# Mutating an antibody Fv against an Actinomycetes tautomerase

The target was a tautomerase from Actinomycetes: MPFVRITLSSDRPEPMRAAVAEGVRSALVSAIGVPPDDRFLIVDAQPATAFHVDRHFLDGDRRDPVVVEITLTHGRTRDMKLALYQTIVANLSEVGVRPDDVLIMLHETGREDWSLGGGKTQLLDEDLIRKHGWSPPEA

Starting Fv, with heavy (HC) and light (LC) chains each numbered sequentially: VH: QVELVQSGAEVKKPGESLKISCKGSGYSFSSNWIGWVRQAPGKGLEWMGIIYPGNSDTRYSPSFQGQVTISADKSISTAYLQWSSLKASDTAMYYCATQLYEQVPLAYWGQGTLVTVSS VL: DIALTQPASVSGSPGQSITISCTGTSSDIGLLLLISWYQQHPGKAPKLMIYDASERPSGVSNRFSGSKSGNTASLTISGLQAEDEADYYCSSYTPIKFRYVFGGGTKLTVL

Predicted structure:
Amino acid sequence: MPFVRITLSSDRPEPMRAAVAEGVRSALVSAIGVPPDDRFLIVDAQPATAFHVDRHFLDGDRRDPVVVEITLTHGRTRDMKLALYQTIVANLSEVGVRPDDVLIMLHETGREDWSLGGGKTQLLDEDLIRKHGWSPPEA
Amino acid sequence: QVELVQSGAEVKKPGESLKISCKGSGYSFSSNWIGWVRQAPGKGLEWMGIIYPGNSDTRYSPSFQGQVTISADKSISTAYLQWSSLKASDTAMYYCATQLYEQVPLAYWGQGTLVTVSS
Amino acid sequence: DIALTQPASVSGSPGQSITISCTGTSSDIGLLLLISWYQQHPGKAPKLMIYDASERPSGVSNRFSGSKSGNTASLTISGLQAEDEADYYCSSYTPIKFRYVFGGGTKLTVL
């Protein structure tokens, strides 16, 4: 049940921006087992001049950044996270995004930090967790 | 408790069709990927493919693409593996196995269905 | 494509520690492999023993441990017992290709 914010230049064509969103969604499914029917993301297109990213940080070359922020609950292993980053980069490369342009950040939360409607805390409901295949409650 | 129950053993001749089944219970069948694994007699495990029953998204191993059909009926929590024309080399044990709880390893396995194809 | 190489057999005496190796091929080495280990007794379905290279499912004895370094994953069984005699398979999952691959399996004999 991750929530995703993708920030990229509005100079990138709308079909490409949509393909980027699908590439990230698909990576969540394949790399960390998010159900394919779960879709919670925003594509935030900004003027290219809004991006203040160090072009050569860590010997990279960032020409047209795509910033992917993913908020999700704790419980994924280091290997799952690394697989997620690599899968996102590979999927986005297939649609024309340079690997060096992809920046990814994870924001891990507790289950109590989510209200998904009606002011309710759905991620604390064990029946809903089992129904949707989310991570089991932490012991 | 998660349980995967497969259909019974099959004895077939080359050229015949076959559809075997795997019924899941104790979890949300439609919201979890379920796959098929082959094991020829005395041989190792081979992944065949996987399906998401909620939308029928299906992924095949290159070795099995076009050789079998994987399908699911989410209304009865059942996955299927199907051949249109069996070969003697299809003689094997076939397991279904599922991912659960936002995990990618195949955590729960059916008991297996032995398929024997001989003239 | 990724191929996983395991020794055909290993053996040990009760109480010893043994290690089973699983080595992947190189062309996708920059991609993270999500490594699992399965135990299979004769006539039984495989049982997941280790996932994500080193994580142990609930109900699996802590005598089983996993590690990964470079292109090689290892399953270590400490305090070897007679019931550990089985076939052991490593498996990789490659999310980019949405693909599972199994190693050839290792027969563990407890002498």

All structures and outcomes here were computed by a structure prediction model, and none was tested experimentally.

## Design 1: HC S28E, LC L31S and D52F

Combining HC S28E with LC L31S and D52F ranked far worse than the starting design, which remained the parent. HC Ser28 had hydrogen-bonded to the backbone of target Lys131, and LC Asp52 to target Thr77, while LC Leu31 had grazed target Gln86. Phenylalanine cannot reproduce the aspartate's bond, but the mutant could not be placed reliably, leaving the cause unresolved.

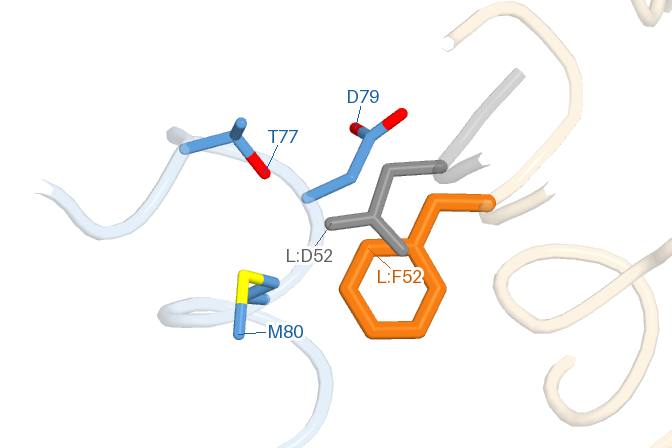
LC D52F by target Thr77, Asp79 and Met80, with the old side chain gray, the new orange and the target blue. In every panel, a dashed line is a polar contact in that particular model; the text goes by what most predictions agree on, which may be fewer bonds.

## Design 2: HC E102Q and P105A, LC L32G

HC E102Q and P105A with LC L32G were predicted to boost binding, and this design became the parent. HC Gln102 replaced a salt bridge to target Arg76 with a hydrogen bond and packing, giving up target Met1 and Gly33. LC Gly32 lost the leucine's packing against target Asp79, Leu82 and Ala83. HC position 105 made no stable contact either way. Elsewhere, HC Tyr101 and Tyr108 gained contacts with target Ser135 and Glu138, respectively, so CDR-H3 may have settled more favorably.

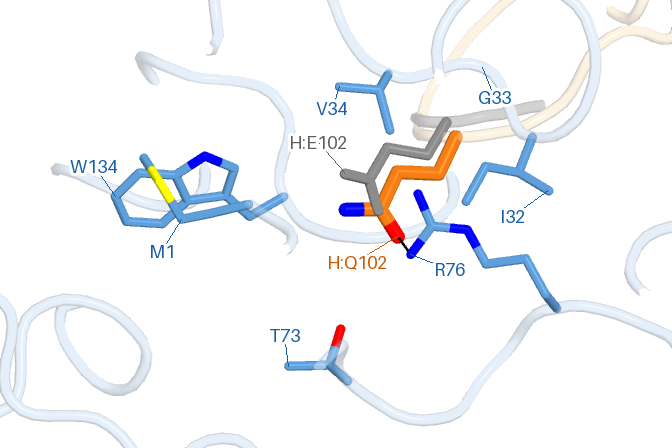
HC E102Q among target Met1, Gly33, Arg76 and Trp134.

## Design 3: LC L34F

With LC L34F alone, predicted binding was much weaker. The leucine had nestled against target Asp79, Met80 and Ala83, and the mutant had no dependable binding mode. A rigid aromatic ring probably suited this helical surface less well.

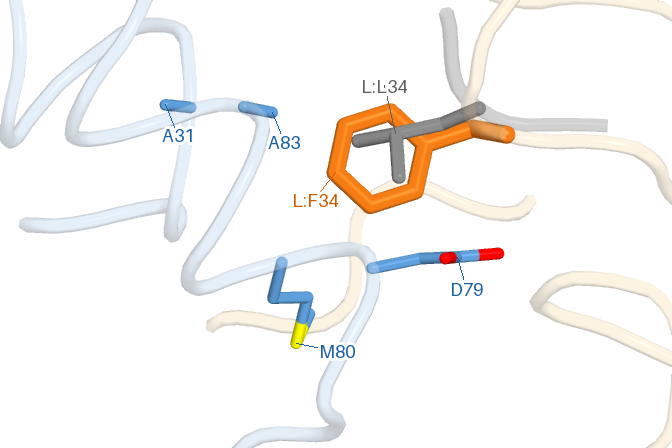
LC L34F facing target Asp79, Met80 and Ala83.

## Design 4: LC E55L, Y93N and P95E

LC E55L, Y93N and P95E together were predicted to be severely damaging. LC Glu55 had rested on target Thr77. LC Tyr93 and the LC Pro95 backbone had hydrogen-bonded to target Ser30, with the proline also covering target Ala31 and Thr87. Disrupting that CDR-L3 grip was a plausible cause, though the new complex was too uncertain to interpret.

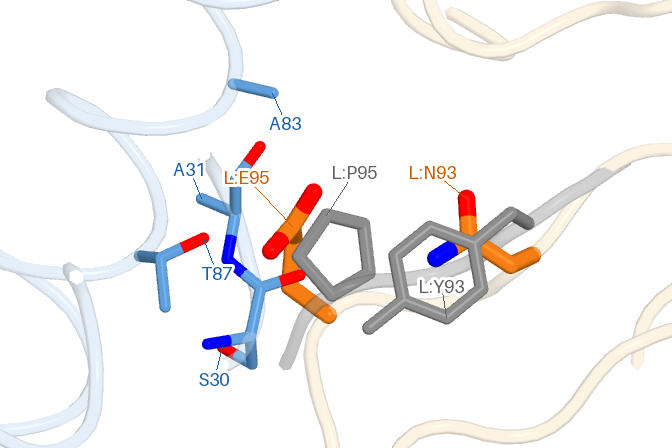
LC P95E and Y93N, overlaid on the parent's pose, near target Ser30, Ala31 and Thr87.

## Design 5: LC L31T, L34F and P95S

The modelled interface deteriorated sharply with LC L31T, L34F and P95S. LC Thr31 lost packing against target Leu82 and only brushed target Gln86, and LC Asp52 now lay near the like-charged target Asp79. Yet LC Phe34 kept the leucine's partners, and LC Ser95 kept the backbone bond to target Ser30 while exchanging packing for a hydrogen bond at target Thr87. Keeping the same neighbors apparently did not ensure an equally good fit.

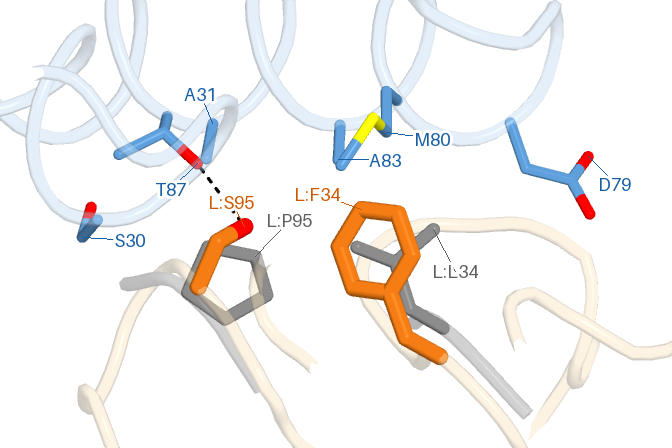
LC P95S and L34F with target Ser30, Asp79, Met80 and Thr87.

## Design 6: LC L31H, L34V and A53N

LC L31H, L34V and A53N were predicted to diminish binding greatly. The shorter LC Val34 lost target Met80 and Ala83 and scarcely reached target Asp79, while LC His31 retained only target Leu82. LC Asn53 gained a hydrogen bond to target Asp79, but that aspartate's salt bridge with LC Lys68 disappeared. The new bond seemed poor compensation.

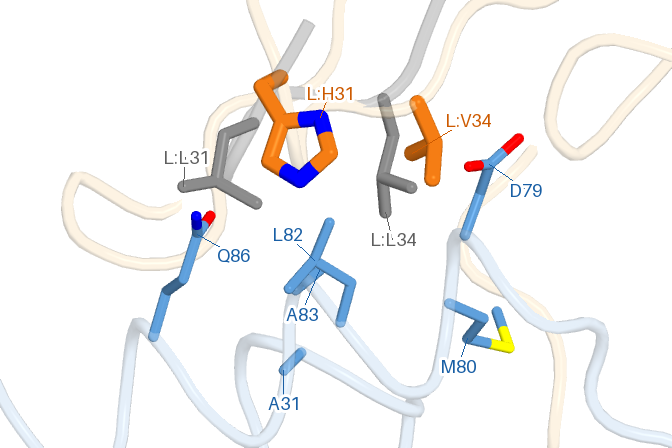
LC L34V and L31H along target Asp79, Leu82, Ala83 and Gln86.

## Design 7: HC Q99R and Q102E, LC G32L

HC Q99R and Q102E with LC G32L ranked level with the parent and were not kept. HC Arg99 gained a hydrogen bond to the backbone of target Val29, HC Glu102 recovered its salt bridge to target Arg76, and LC Leu32 found no lasting contact. These reversions hinted that HC Ala105 mattered in design 2, although the arginine confounded the comparison.

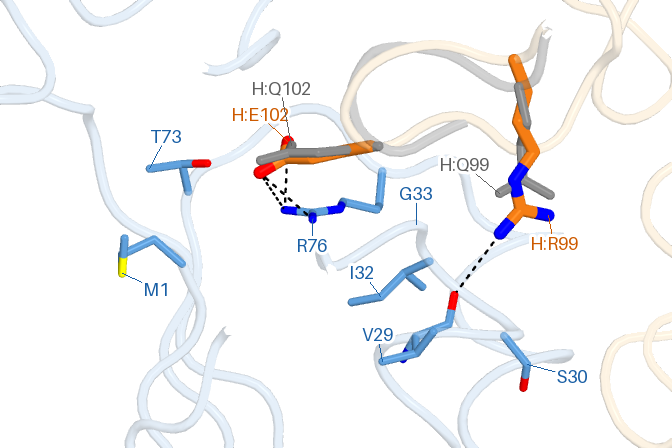
HC Q102E and Q99R near target Val29, Gly33 and Arg76.

## Design 8: HC Q102E

On its own, HC Q102E was predicted to be tolerated without benefit, so glutamine stayed. Glutamate formed a salt bridge with target Arg76 and a hydrogen bond to the backbone of target Met1, but also approached target Asp38. Repulsion there may have offset the gains.

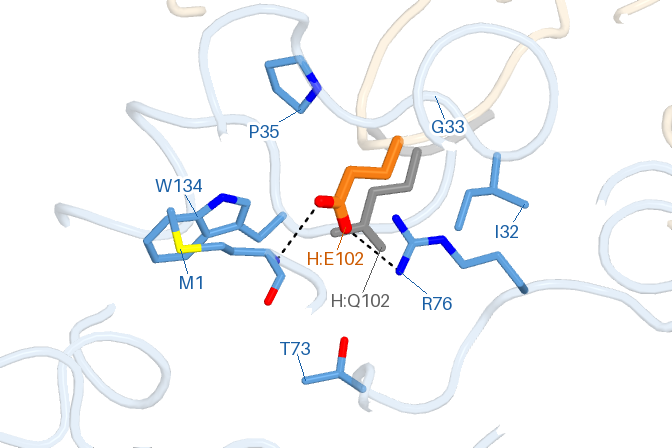
HC Q102E beside target Met1, Arg76 and Trp134.

## Design 9: HC N32S, N55G and L100G

The modelled interface improved with HC N32S, N55G and L100G, and all were carried forward. HC Asn55 and Leu100 had only skimmed target Pro36 and Pro137, respectively, and none of the new residues made a persistent contact. The contacts did not explain the gain.

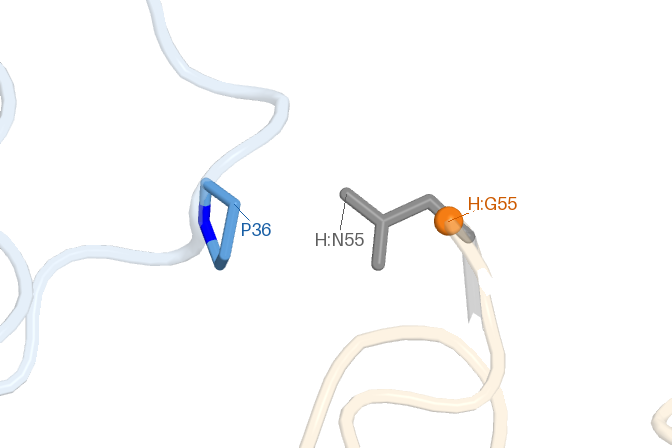
HC N55G near target Pro36.

## Design 10: HC W33V, LC L31T and D52N

Predicted binding was weaker after HC W33V with LC L31T and D52N. HC Val33 lost the broad indole's packing against target Val29 and Pro36. LC Asn52 lay against target Thr77 and Met80 without the aspartate's hydrogen bond. New packing, including LC Thr31 against target Leu82, apparently fell short of covering these losses.

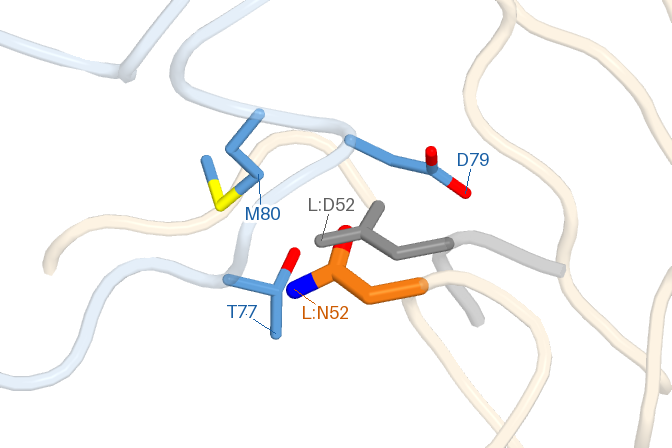
LC D52N beside target Thr77, Asp79 and Met80.

## Design 11: LC L31N

LC L31N left predicted binding essentially unchanged and was not retained. Leucine had grazed target Gln86, and asparagine lightly touched target Leu82 and Gln86, consistent with a permissive position at the rim.

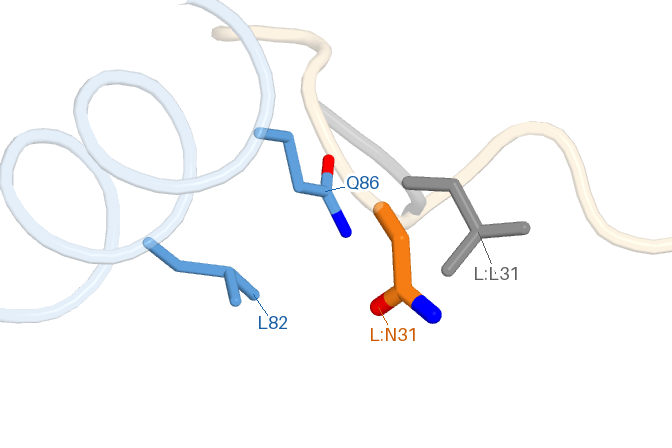
LC L31N by target Leu82 and Gln86.

## Design 12: LC L34F, E55K and S58A

The design carrying LC L34F, E55K and S58A ranked far worse. In the parent, LC Leu34 had sat on the helix around target Met80, LC Glu55 on target Thr77, and LC Ser58 loosely by the target's C-terminus. No convincing complex emerged, and design 3 suggested that the phenylalanine alone could account for that.

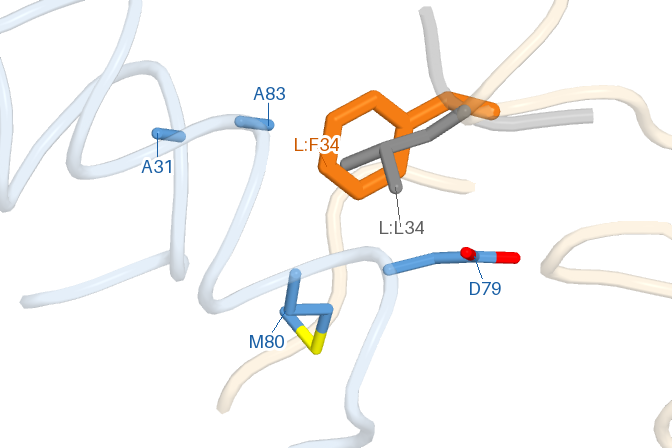
LC L34F near target Ala31, Asp79, Met80 and Ala83.

## Design 13: LC L33N

LC L33N was predicted to be advantageous and joined the parent. Neither side chain contacted the target steadily, but HC Ser31 gained a hydrogen bond to the backbone of target His132. The effect was presumably indirect, perhaps through loop conformation.

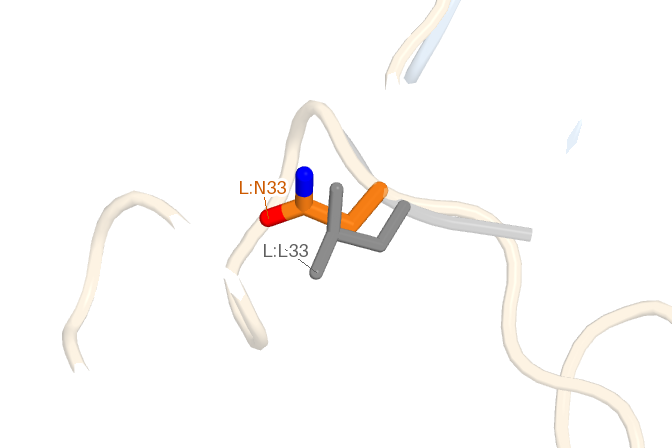
LC L33N, with no target residue close enough to draw.

## Design 14: LC L34W, P95I and F98L

LC L34W, P95I and F98L made predicted binding far weaker. LC Pro95 and Phe98 had both pressed against target Ser30, and LC Leu34 against target Asp79, Met80 and Ala83. Both patches may have been disturbed, but the mutant's placement was too uncertain to tell.

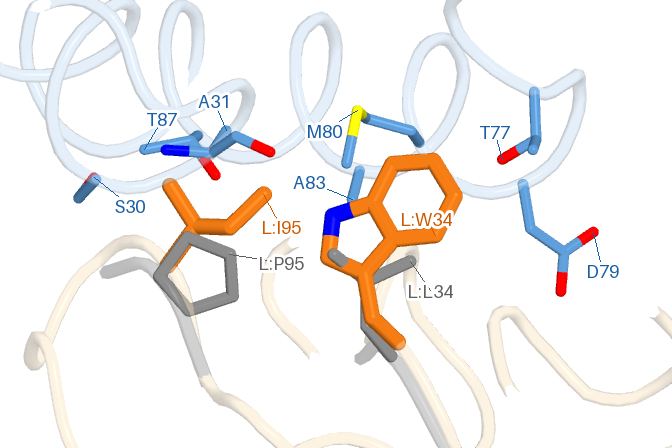
LC P95I and L34W, overlaid on the parent's pose, with target Ser30, Met80, Ala83 and Thr87.

## Design 15: HC Y101P, LC G32L and L34I

HC Y101P with LC G32L and L34I was predicted to be highly damaging. HC Pro101 still met target Ser135 and Pro136, but lost the tyrosine's hydrogen bonds to target Arg111 and the target Trp134 backbone. The β-branched LC Ile34 kept only target Ala83, while LC Leu32 gained packing against target Gln86. Either loss could have driven the decline.

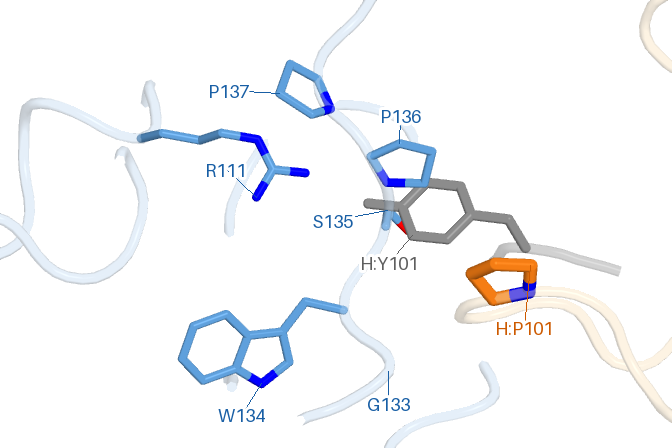
HC Y101P among target Arg111, Trp134, Ser135 and Pro136.

## Design 16: HC V104P

HC V104P ranked about the same, and the parent kept its valine. Both residues only brushed target Ser30, Ala31 and Met80, so little seemed to depend on this swap.

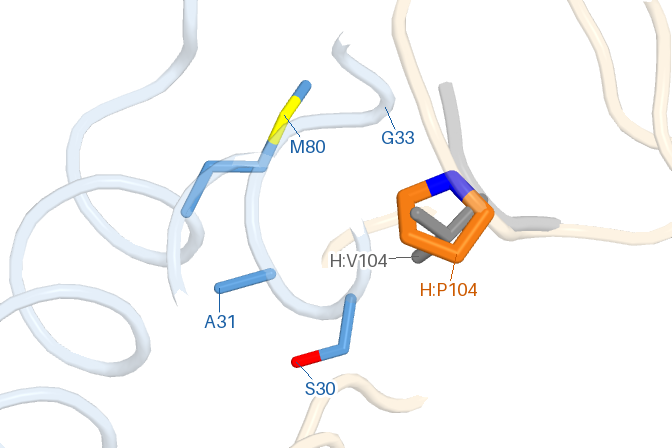
HC V104P near target Ser30, Ala31, Gly33 and Met80.

## Design 17: LC D52I

With LC D52I, the modelled interface deteriorated markedly. Isoleucine packed against target Thr77 and Met80 but could not hydrogen-bond to the threonine, and several HC contacts with the target's C-terminal segment also vanished. Added hydrophobic contact appeared to be no substitute for the polar bond.

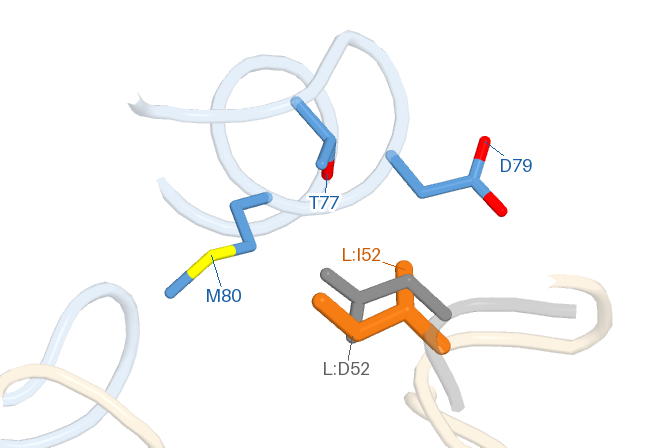
LC D52I by target Thr77, Asp79 and Met80.

## The best design and what the target favored

Design 13 was best overall and ranked far better than the start, with a confidently predicted interface. It carried HC N32S, N55G, L100G, E102Q and P105A, plus LC L32G and L33N.

Its sequence: VH: QVELVQSGAEVKKPGESLKISCKGSGYSFSSSWIGWVRQAPGKGLEWMGIIYPGGSDTRYSPSFQGQVTISADKSISTAYLQWSSLKASDTAMYYCATQGYQQVALAYWGQGTLVTVSS VL: DIALTQPASVSGSPGQSITISCTGTSSDIGLGNLISWYQQHPGKAPKLMIYDASERPSGVSNRFSGSKSGNTASLTISGLQAEDEADYYCSSYTPIKFRYVFGGGTKLTVL

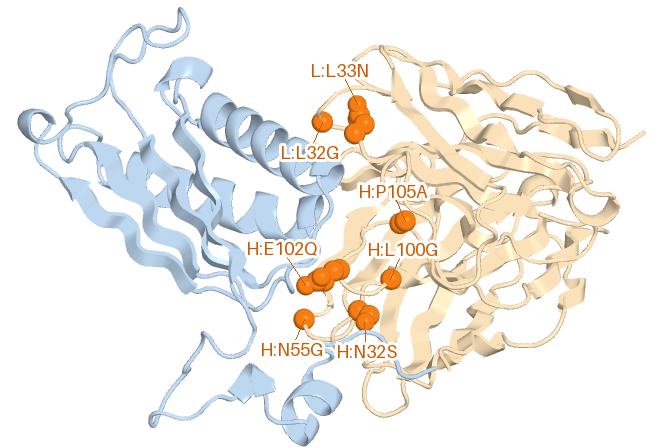
The final complex, with the target pale blue, the binder pale orange and the mutated side chains as orange spheres.

The predictions favored keeping the main contacts while making nearby loop residues smaller or more polar. Single mutations most clearly supported LC Leu34, an aliphatic fit to target Asp79, Met80 and Ala83, and LC Asp52, a hydrogen-bond acceptor for target Thr77. Combined mutations less directly supported aromatic HC Trp33 against target Val29 and Pro36, hydrogen-bonding HC Tyr101 by target Arg111 and Trp134, and the rings of LC Tyr93, Pro95 and Phe98 around target Ser30. Opposite target Arg76, HC position 102 accepted glutamine or glutamate.

The predictions disfavored every design with an aromatic or β-branched residue at LC 34, a replacement for LC Asp52, or a change to LC Pro95.